The target was bacterial large ribosomal subunit protein bL27.

Target sequence: MAHTKSGAKAKQKTTRPGKRLGIKRGQGQGVIPGNIIVRQRGSQFHPGQGVKMGKDYTIFAVTSGTVNFLKRRGKKLVEVVS

Starting minibinder sequence: GRRAKVERFIELAERGDDPRLSKAEFEAIVRESLALVRELRPFFRRALAEAGIKVDDSEKDLLAYAHIELQNPDFKRKLLAAAQ

Folding the sequences together gives this model.
């Protein structure tokens, strides 16, 4: 069997108790800086305009606006549109 | 004093977490919250640094990271204690 690089095993080392995973703000919902939009275990969603992703892969707003989910080049993106 | 302004900042953050607010209400919260961050910039920078969060002097980043960290009760308690 071909041996894959073992990097995938390391990505599961951070467990975040106390907060449920999932989309916290849906399409078209309003946000302000610091509102959490997605809690995720890995990069299912990627940050676009107006958002940032933390070390725990949480995507949160850094500007005010409306949440927009979109696809680009096969990636799921989250952005905040003013 | 500083404590009252920190209490106001926390109140605004908690109100801003309500997804039912109108766009105008969100904008008003951001405007006042940014003013508080601007006034207390070194204080918020220090509080975030003590939580292990290095933020440049960008007031928008200070606001965003302070708001997200307020969801941690330990940070909220330490912020209020530091404000005396």
């Amino acid at each position: 069997m071909a041996h894959t690089k073992s990097g995938a095993k390391a990505k599961q080392k951070t467990t975040r108790p106390g907060k449920r995973l999932g989309i916290k703000r849906g399409q078209g919902q309003g946000v302000i800086p610091g509102n959490i939009i997605v809690r995720q275990r890995g990069s299912q969603f990627h940050p676009g305009q107006g958002v940032k992703m933390g070390k725990d892969y949480t995507i949160f707003a850094v500007t005010s606006g409306t949440v927009n989910f979109l696809k680009r080049r096969g990636k799921k993106l989250v952005e905040v549109v003013s | 004093g500083r404590r009252a302004k920190v209490e106001r900042f926390i109140e605004l953050a908690e109100r801003g977490d309500d997804p039912r607010l109108s766009k105008a209400e969100f904008e008003a919260i951001v405007r006042e919250s940014l003013a508080l961050v601007r006034e207390l910039r070194p204080f918020f920078r220090r509080a975030l640094a003590e939580a292990g969060i290095k933020v440049d002097d960008s007031e928008k980043d200070l606001l965003a990271y302070a708001h997200i960290e307020l969801q941690n009760p330990d940070f909220k308690r330490k912020l209020l204690a530091a404000a005396q």

All structures and outcomes here were computed, with a prediction rather than an assay deciding each result.

Let's talk about Gly16Met, in the binder's first helix: it hurt predicted binding badly. Gly16 had only grazed the target's Ile32 and Asn35, and the mutant could not be placed reliably. There was probably too little room for a long side chain.

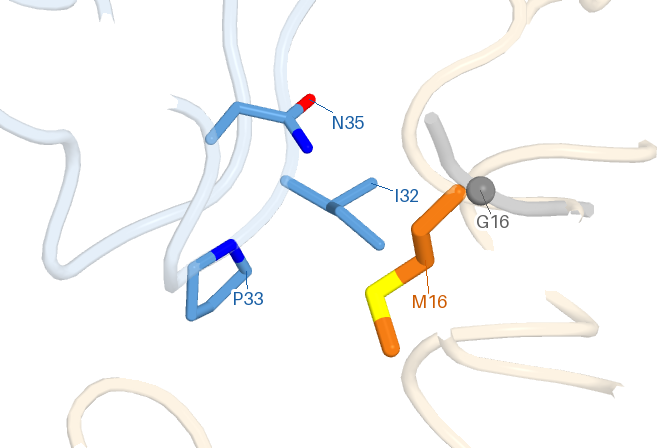
Gly16Met overlaid on the earlier pose near target Ile32, Pro33 and Asn35, with the old side chain gray, the new one orange and target residues blue. Dashes in these pictures mark polar contacts in a single prediction; the discussion ignores those that don't recur across predictions.

On Gly16Leu, Phe26Asn and Ala64Trp together, the computed call was far worse. The binder's Phe26, in the second helix, had rested against target Gly30 and Ile32, and its Ala64, in the third, against Pro33 and Val62. No convincing complex remained, and the effect of enlarging two small residues could not be separated from that of losing a ring.

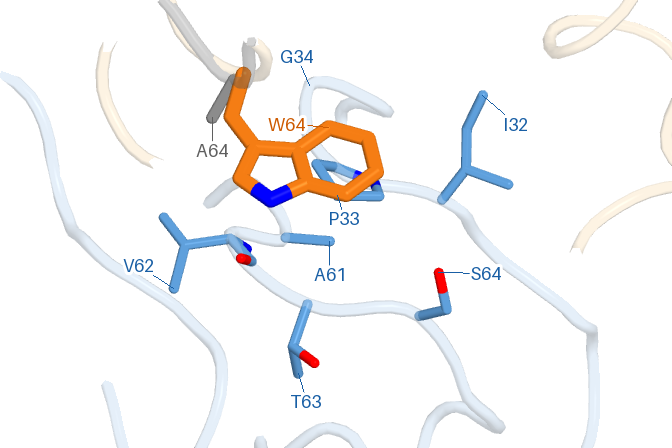
Ala64Trp overlaid on the earlier pose, with target residues including Pro33 and Val62.

Next came Asp17Trp, Val30Gln and Leu63Phe; relative to the working design, still the starting sequence, predicted binding deteriorated sharply. The binder's Asp17 had made a salt bridge and a backbone hydrogen bond with target Arg25, while its Val30 and Leu63 had covered Ile32 and Pro33, respectively. The mutant had no dependable pose, whether through lost charge, added polarity or extra bulk.

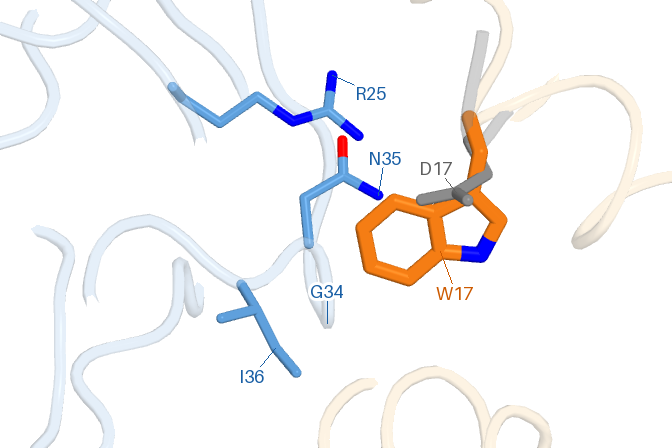
Asp17Trp overlaid on the earlier pose near target Arg25 and Asn35.

For the Pro19Thr mutant, the modelled interface bound about as well as before. Either residue in this binder loop merely brushed target Arg25 and Gln29, suggesting that little depended on proline's rigidity. The working design kept Pro19.

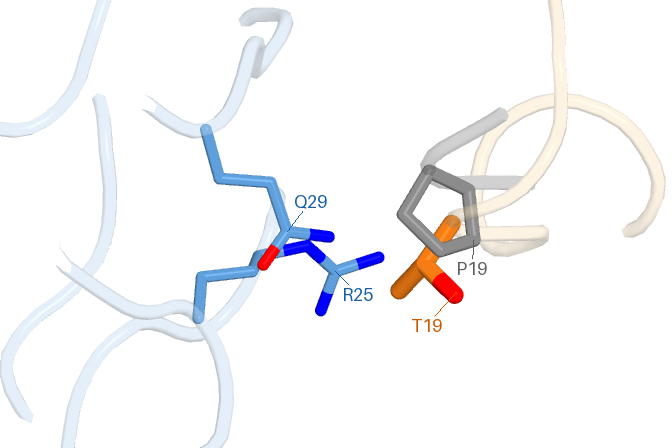
Pro19Thr beside target Arg25 and Gln29.

The predicted affinity conferred by Tyr65Phe trailed that of the working design. Tyr65, on the binder's third helix, had lain against target Phe60, and without its hydroxyl the pose became uncertain. That contact did not explain the loss, since phenylalanine retained the ring.

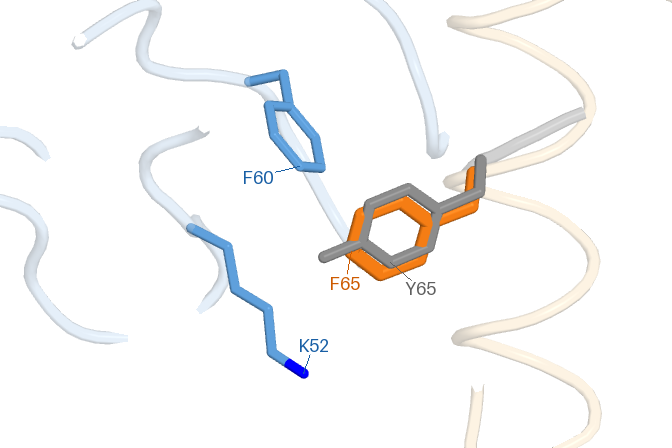
Tyr65Phe beside target Lys52 and Phe60.

Then there was Leu63Pro, which severely hurt predicted binding. The binder's leucine had leaned on target Pro33, and the mutant found no settled position. Proline lacks a backbone amide hydrogen, so it may have disturbed the third helix as well as removing nonpolar contact.

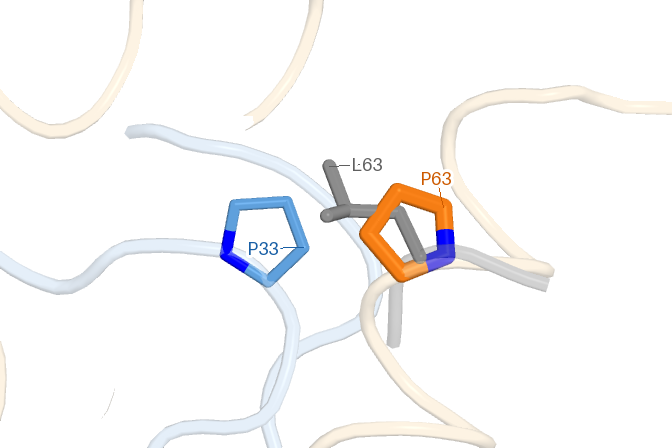
Leu63Pro beside target Pro33.

On Ala64Trp alone, the computed call was far worse. The binder's alanine methyl had nestled against target Pro33 and Val62, where an indole presumably could not fit. This substitution was enough to leave the pose unreliable without its two earlier companions.

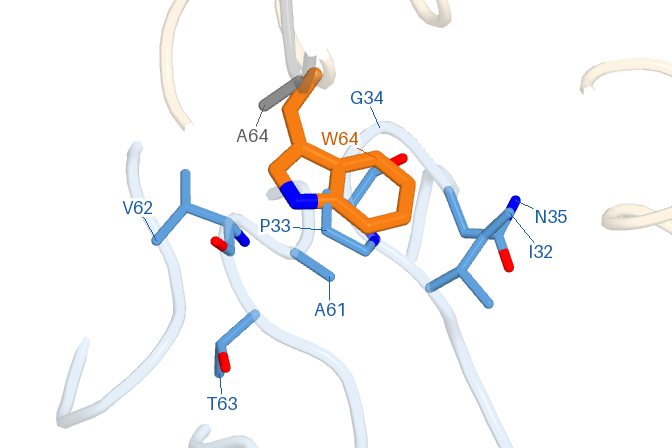
Ala64Trp alone, overlaid on the earlier pose near target Pro33, Gly34 and Val62.

With Gly16Gln, Ala24Glu and Leu70Thr, predicted binding deteriorated greatly relative to the working design. No trustworthy pose emerged. The binder's Ala24 and Leu70 had made no consistent target contact, so crowding at position 16 was again a suspect, although the other substitutions could have unsettled their helices.

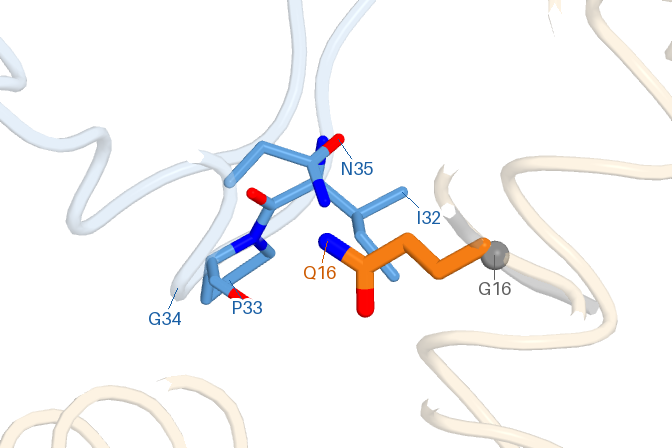
Gly16Gln overlaid on the earlier pose beside target Ile32 through Asn35.

For the Gln71Arg mutant, the modelled interface bound better. Like glutamine, the arginine on the binder's third helix lay against target Ile36, but it also hydrogen-bonded to the backbone of Gly34. Its longer reach may have helped secure the interface as it then stood. This mutant became the working design.

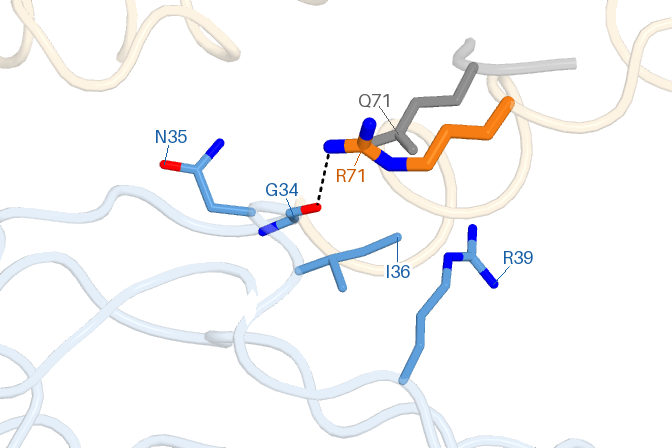
Gln71Arg with target Gly34, Asn35, Ile36 and Arg39.

The affinity expected from Leu63Val fell short of the new working design's. Leucine had sat firmly against target Pro33, whereas valine scarcely reached it. The shorter side chain, also less suited to a helix, probably left that ring poorly covered.

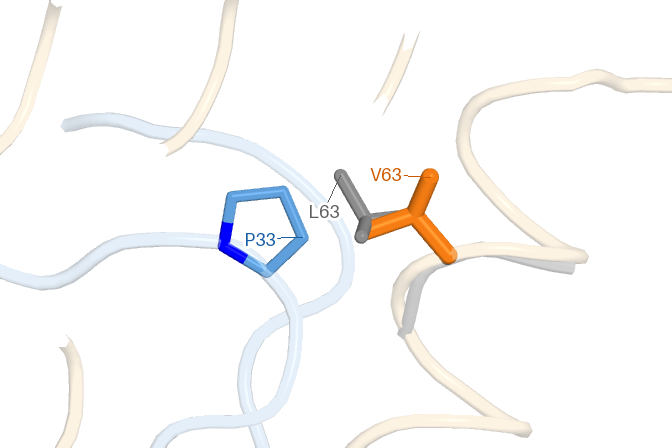
Leu63Val beside target Pro33.

Let's turn to Ile68Phe, which helped predicted binding greatly. Isoleucine, on the binder's third helix, had contacted target Ile36 and Phe60; phenylalanine kept both and extended to Gly54 and Thr58 in the target's strands. The broad, flat ring apparently filled this surface more completely, helped by the absence of a side chain at Gly54. The substitution was carried forward with Arg71.

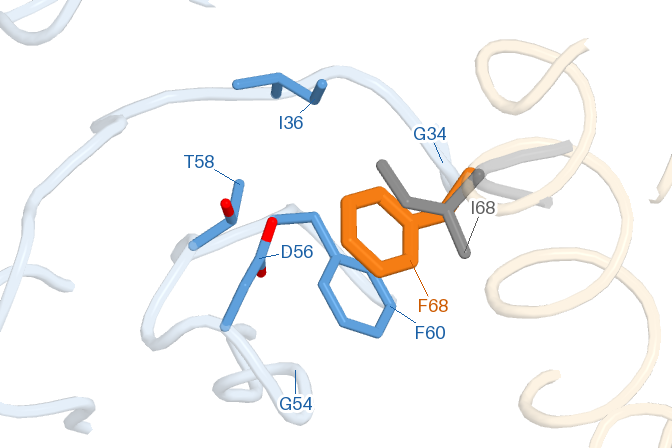
Ile68Phe with target residues including Ile36, Gly54, Thr58 and Phe60.

On Val37Met, the computed call was worse. Neither residue at this second-helix position touched the target consistently. Elsewhere, the binder's His67 lost its packing against target Gly34, while its Asp17 regained a salt bridge to Arg25 that had lapsed. The cost seemed indirect, perhaps a shift in how the helices sat together.

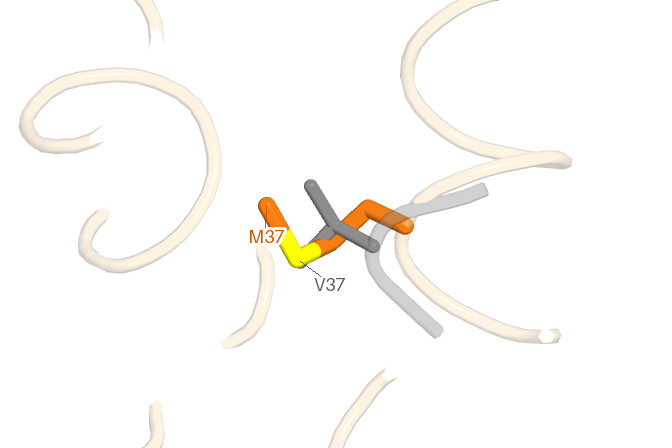
Val37Met, with no target residue close enough to draw.

After Phe26Glu, predicted binding stayed essentially level with the working design. Glutamate still lay against target Ile32, and the binder's Arg71 recovered its hydrogen bond to the Gly34 backbone, absent from the working design at that stage. A ring seemed unnecessary at position 26, but the substitution was not kept.

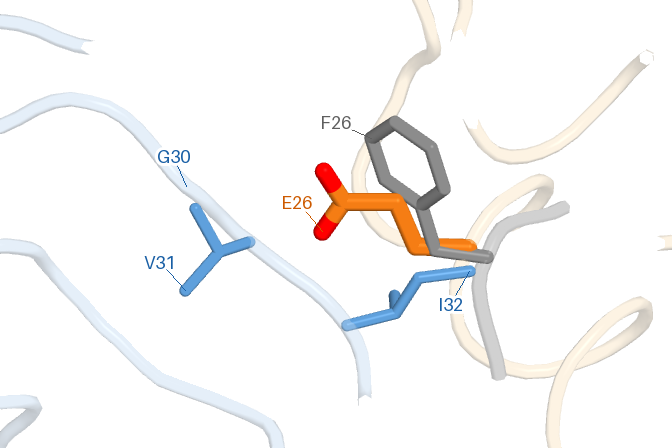
Phe26Glu beside target Gly30, Val31 and Ile32.

For the Pro42Asp mutant, modelled binding was much the same. Neither residue at this position in the binder's second helix engaged the target steadily, so the new charge had no evident partner. Proline stayed.

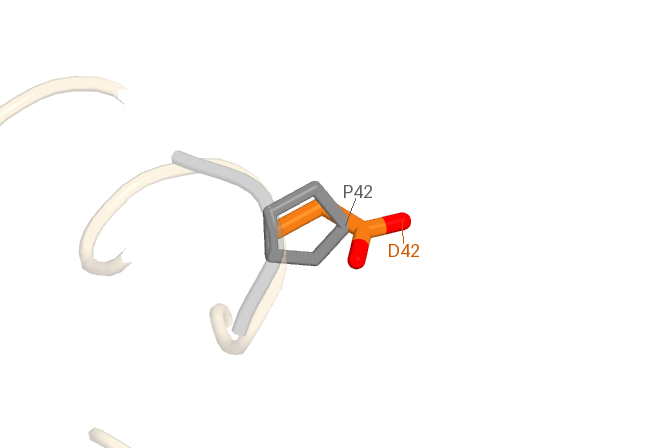
Pro42Asp, with no target residue near enough to show.

The predicted affinity conferred by Phe26Arg, Lys60Glu and Asp61Glu exceeded that of the working design. The binder's Arg26 contacted target Gly30 and Ile32, where phenylalanine had by then held only Ile32. On the third helix, Lys60 had skimmed target Val62 and Thr63, but Glu60 settled against Pro33 and Thr63 and hydrogen-bonded to Thr63 and the Ser64 backbone. The binder's Glu61 remained peripheral, and its Arg71 again bonded to target Gly34.

A carboxylate suits hydroxyl and backbone amide donors, making Glu60 a plausible contributor, though no mutant isolated it. All three substitutions were carried forward.

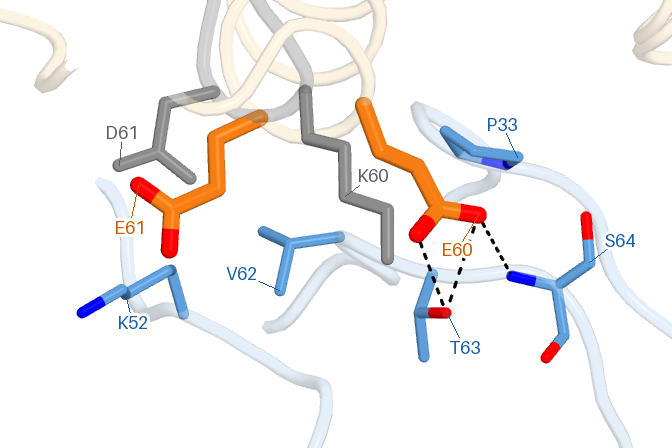
Lys60Glu and Asp61Glu with target Pro33, Lys52, Val62, Thr63 and Ser64.

Consider next Arg71Gly, which hardly changed predicted binding. Glycine gave up the contacts with target Gly34 and Ile36 and only grazed Lys19, but it also removed a positive charge near target Arg39. Those effects may have cancelled, or the substitutions adopted since Gln71Arg may have made arginine dispensable. The working design retained Arg71.

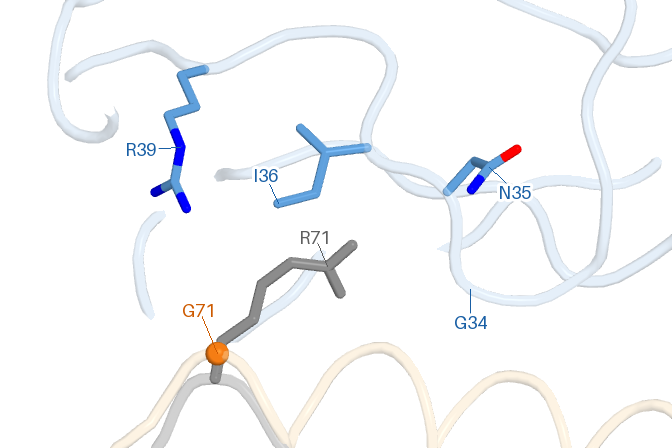
Arg71Gly with target Gly34, Asn35, Ile36 and Arg39.

On Arg26Leu, Glu60Arg and Phe68Tyr together, the computed call was worse. The binder's Leu26 held target Ile32 but not Gly30, and its Arg60 lay along Pro33, Val62 and Thr63 without glutamate's hydrogen bonds. Its Tyr68 gained a hydrogen bond to target Asp56 but lost Gly54, and its His67 slipped off Ile32. The new bond apparently failed to offset the losses, though no single substitution could be blamed.

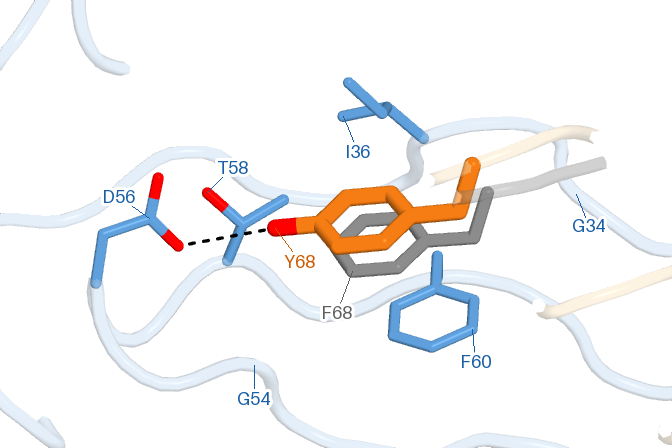
Phe68Tyr with target residues including Ile36, Gly54, Asp56 and Phe60.

With Arg26Gln, predicted binding persisted about unchanged relative to the working design. Glutamine stayed against target Ile32 and hydrogen-bonded to the Gly30 backbone, while the binder's His67 lost its contact with Ile32. Position 26 again looked tolerant, and arginine was retained.

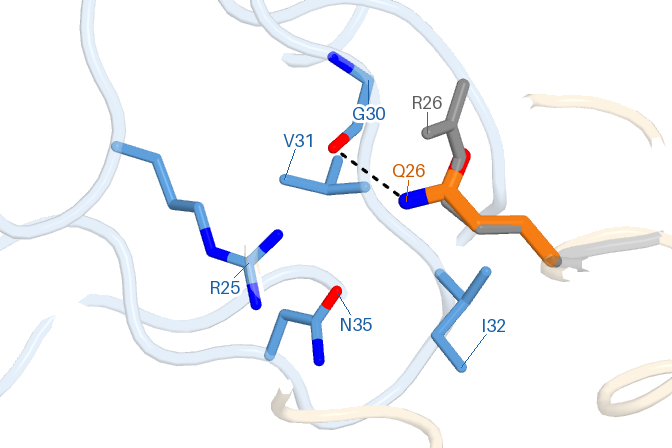
Arg26Gln with target residues including Gly30, Val31 and Ile32.

The best design overall carried Phe26Arg, Lys60Glu, Asp61Glu, Ile68Phe and Gln71Arg. Its interface was modelled with confidence, and its predicted binding was far better than that of the start.

Final sequence: GRRAKVERFIELAERGDDPRLSKAEREAIVRESLALVRELRPFFRRALAEAGIKVDDSEEELLAYAHFELRNPDFKRKLLAAAQ

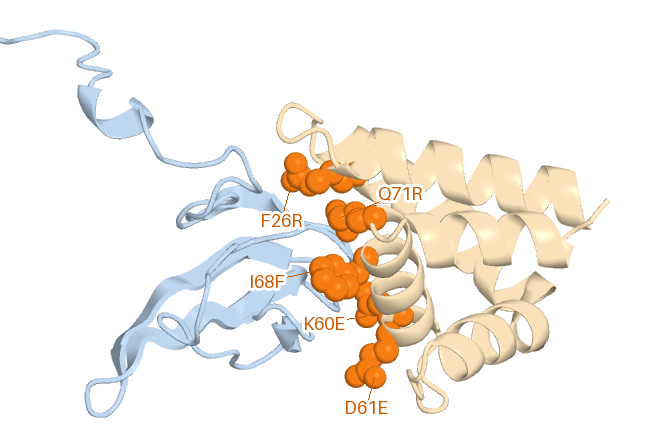
The whole final complex, with the target pale blue, the binder pale orange and side chains that differ from the start as orange spheres.

The predictions favored a binder whose third helix carried most of the interface: phenylalanine at 68 across target Ile36, Gly54, Thr58 and Phe60, tyrosine at 65 against Lys52 and Phe60, and leucine at 63 with a small alanine at 64 around Pro33. Polar groups bordered that patch. The binder's His67, never varied, bonded to the target's Pro33 backbone, and its Glu60, favored as part of a combined change, bonded to Thr63 and Ser64. From the other helices, Gly16 and Asp17 met target Asn35, Asp17 also held Arg25, and Val30 covered Ile32, although positions 17 and 30 were never tested alone.

Binder position 26 accepted several side chains long enough to reach target Ile32, and arginine at 71 helped early but was later dispensable. The predictions argued against bulk at 16 or 64, proline or valine at 63, removal of the hydroxyl at 65, and methionine at 37, even though that position lay away from the interface.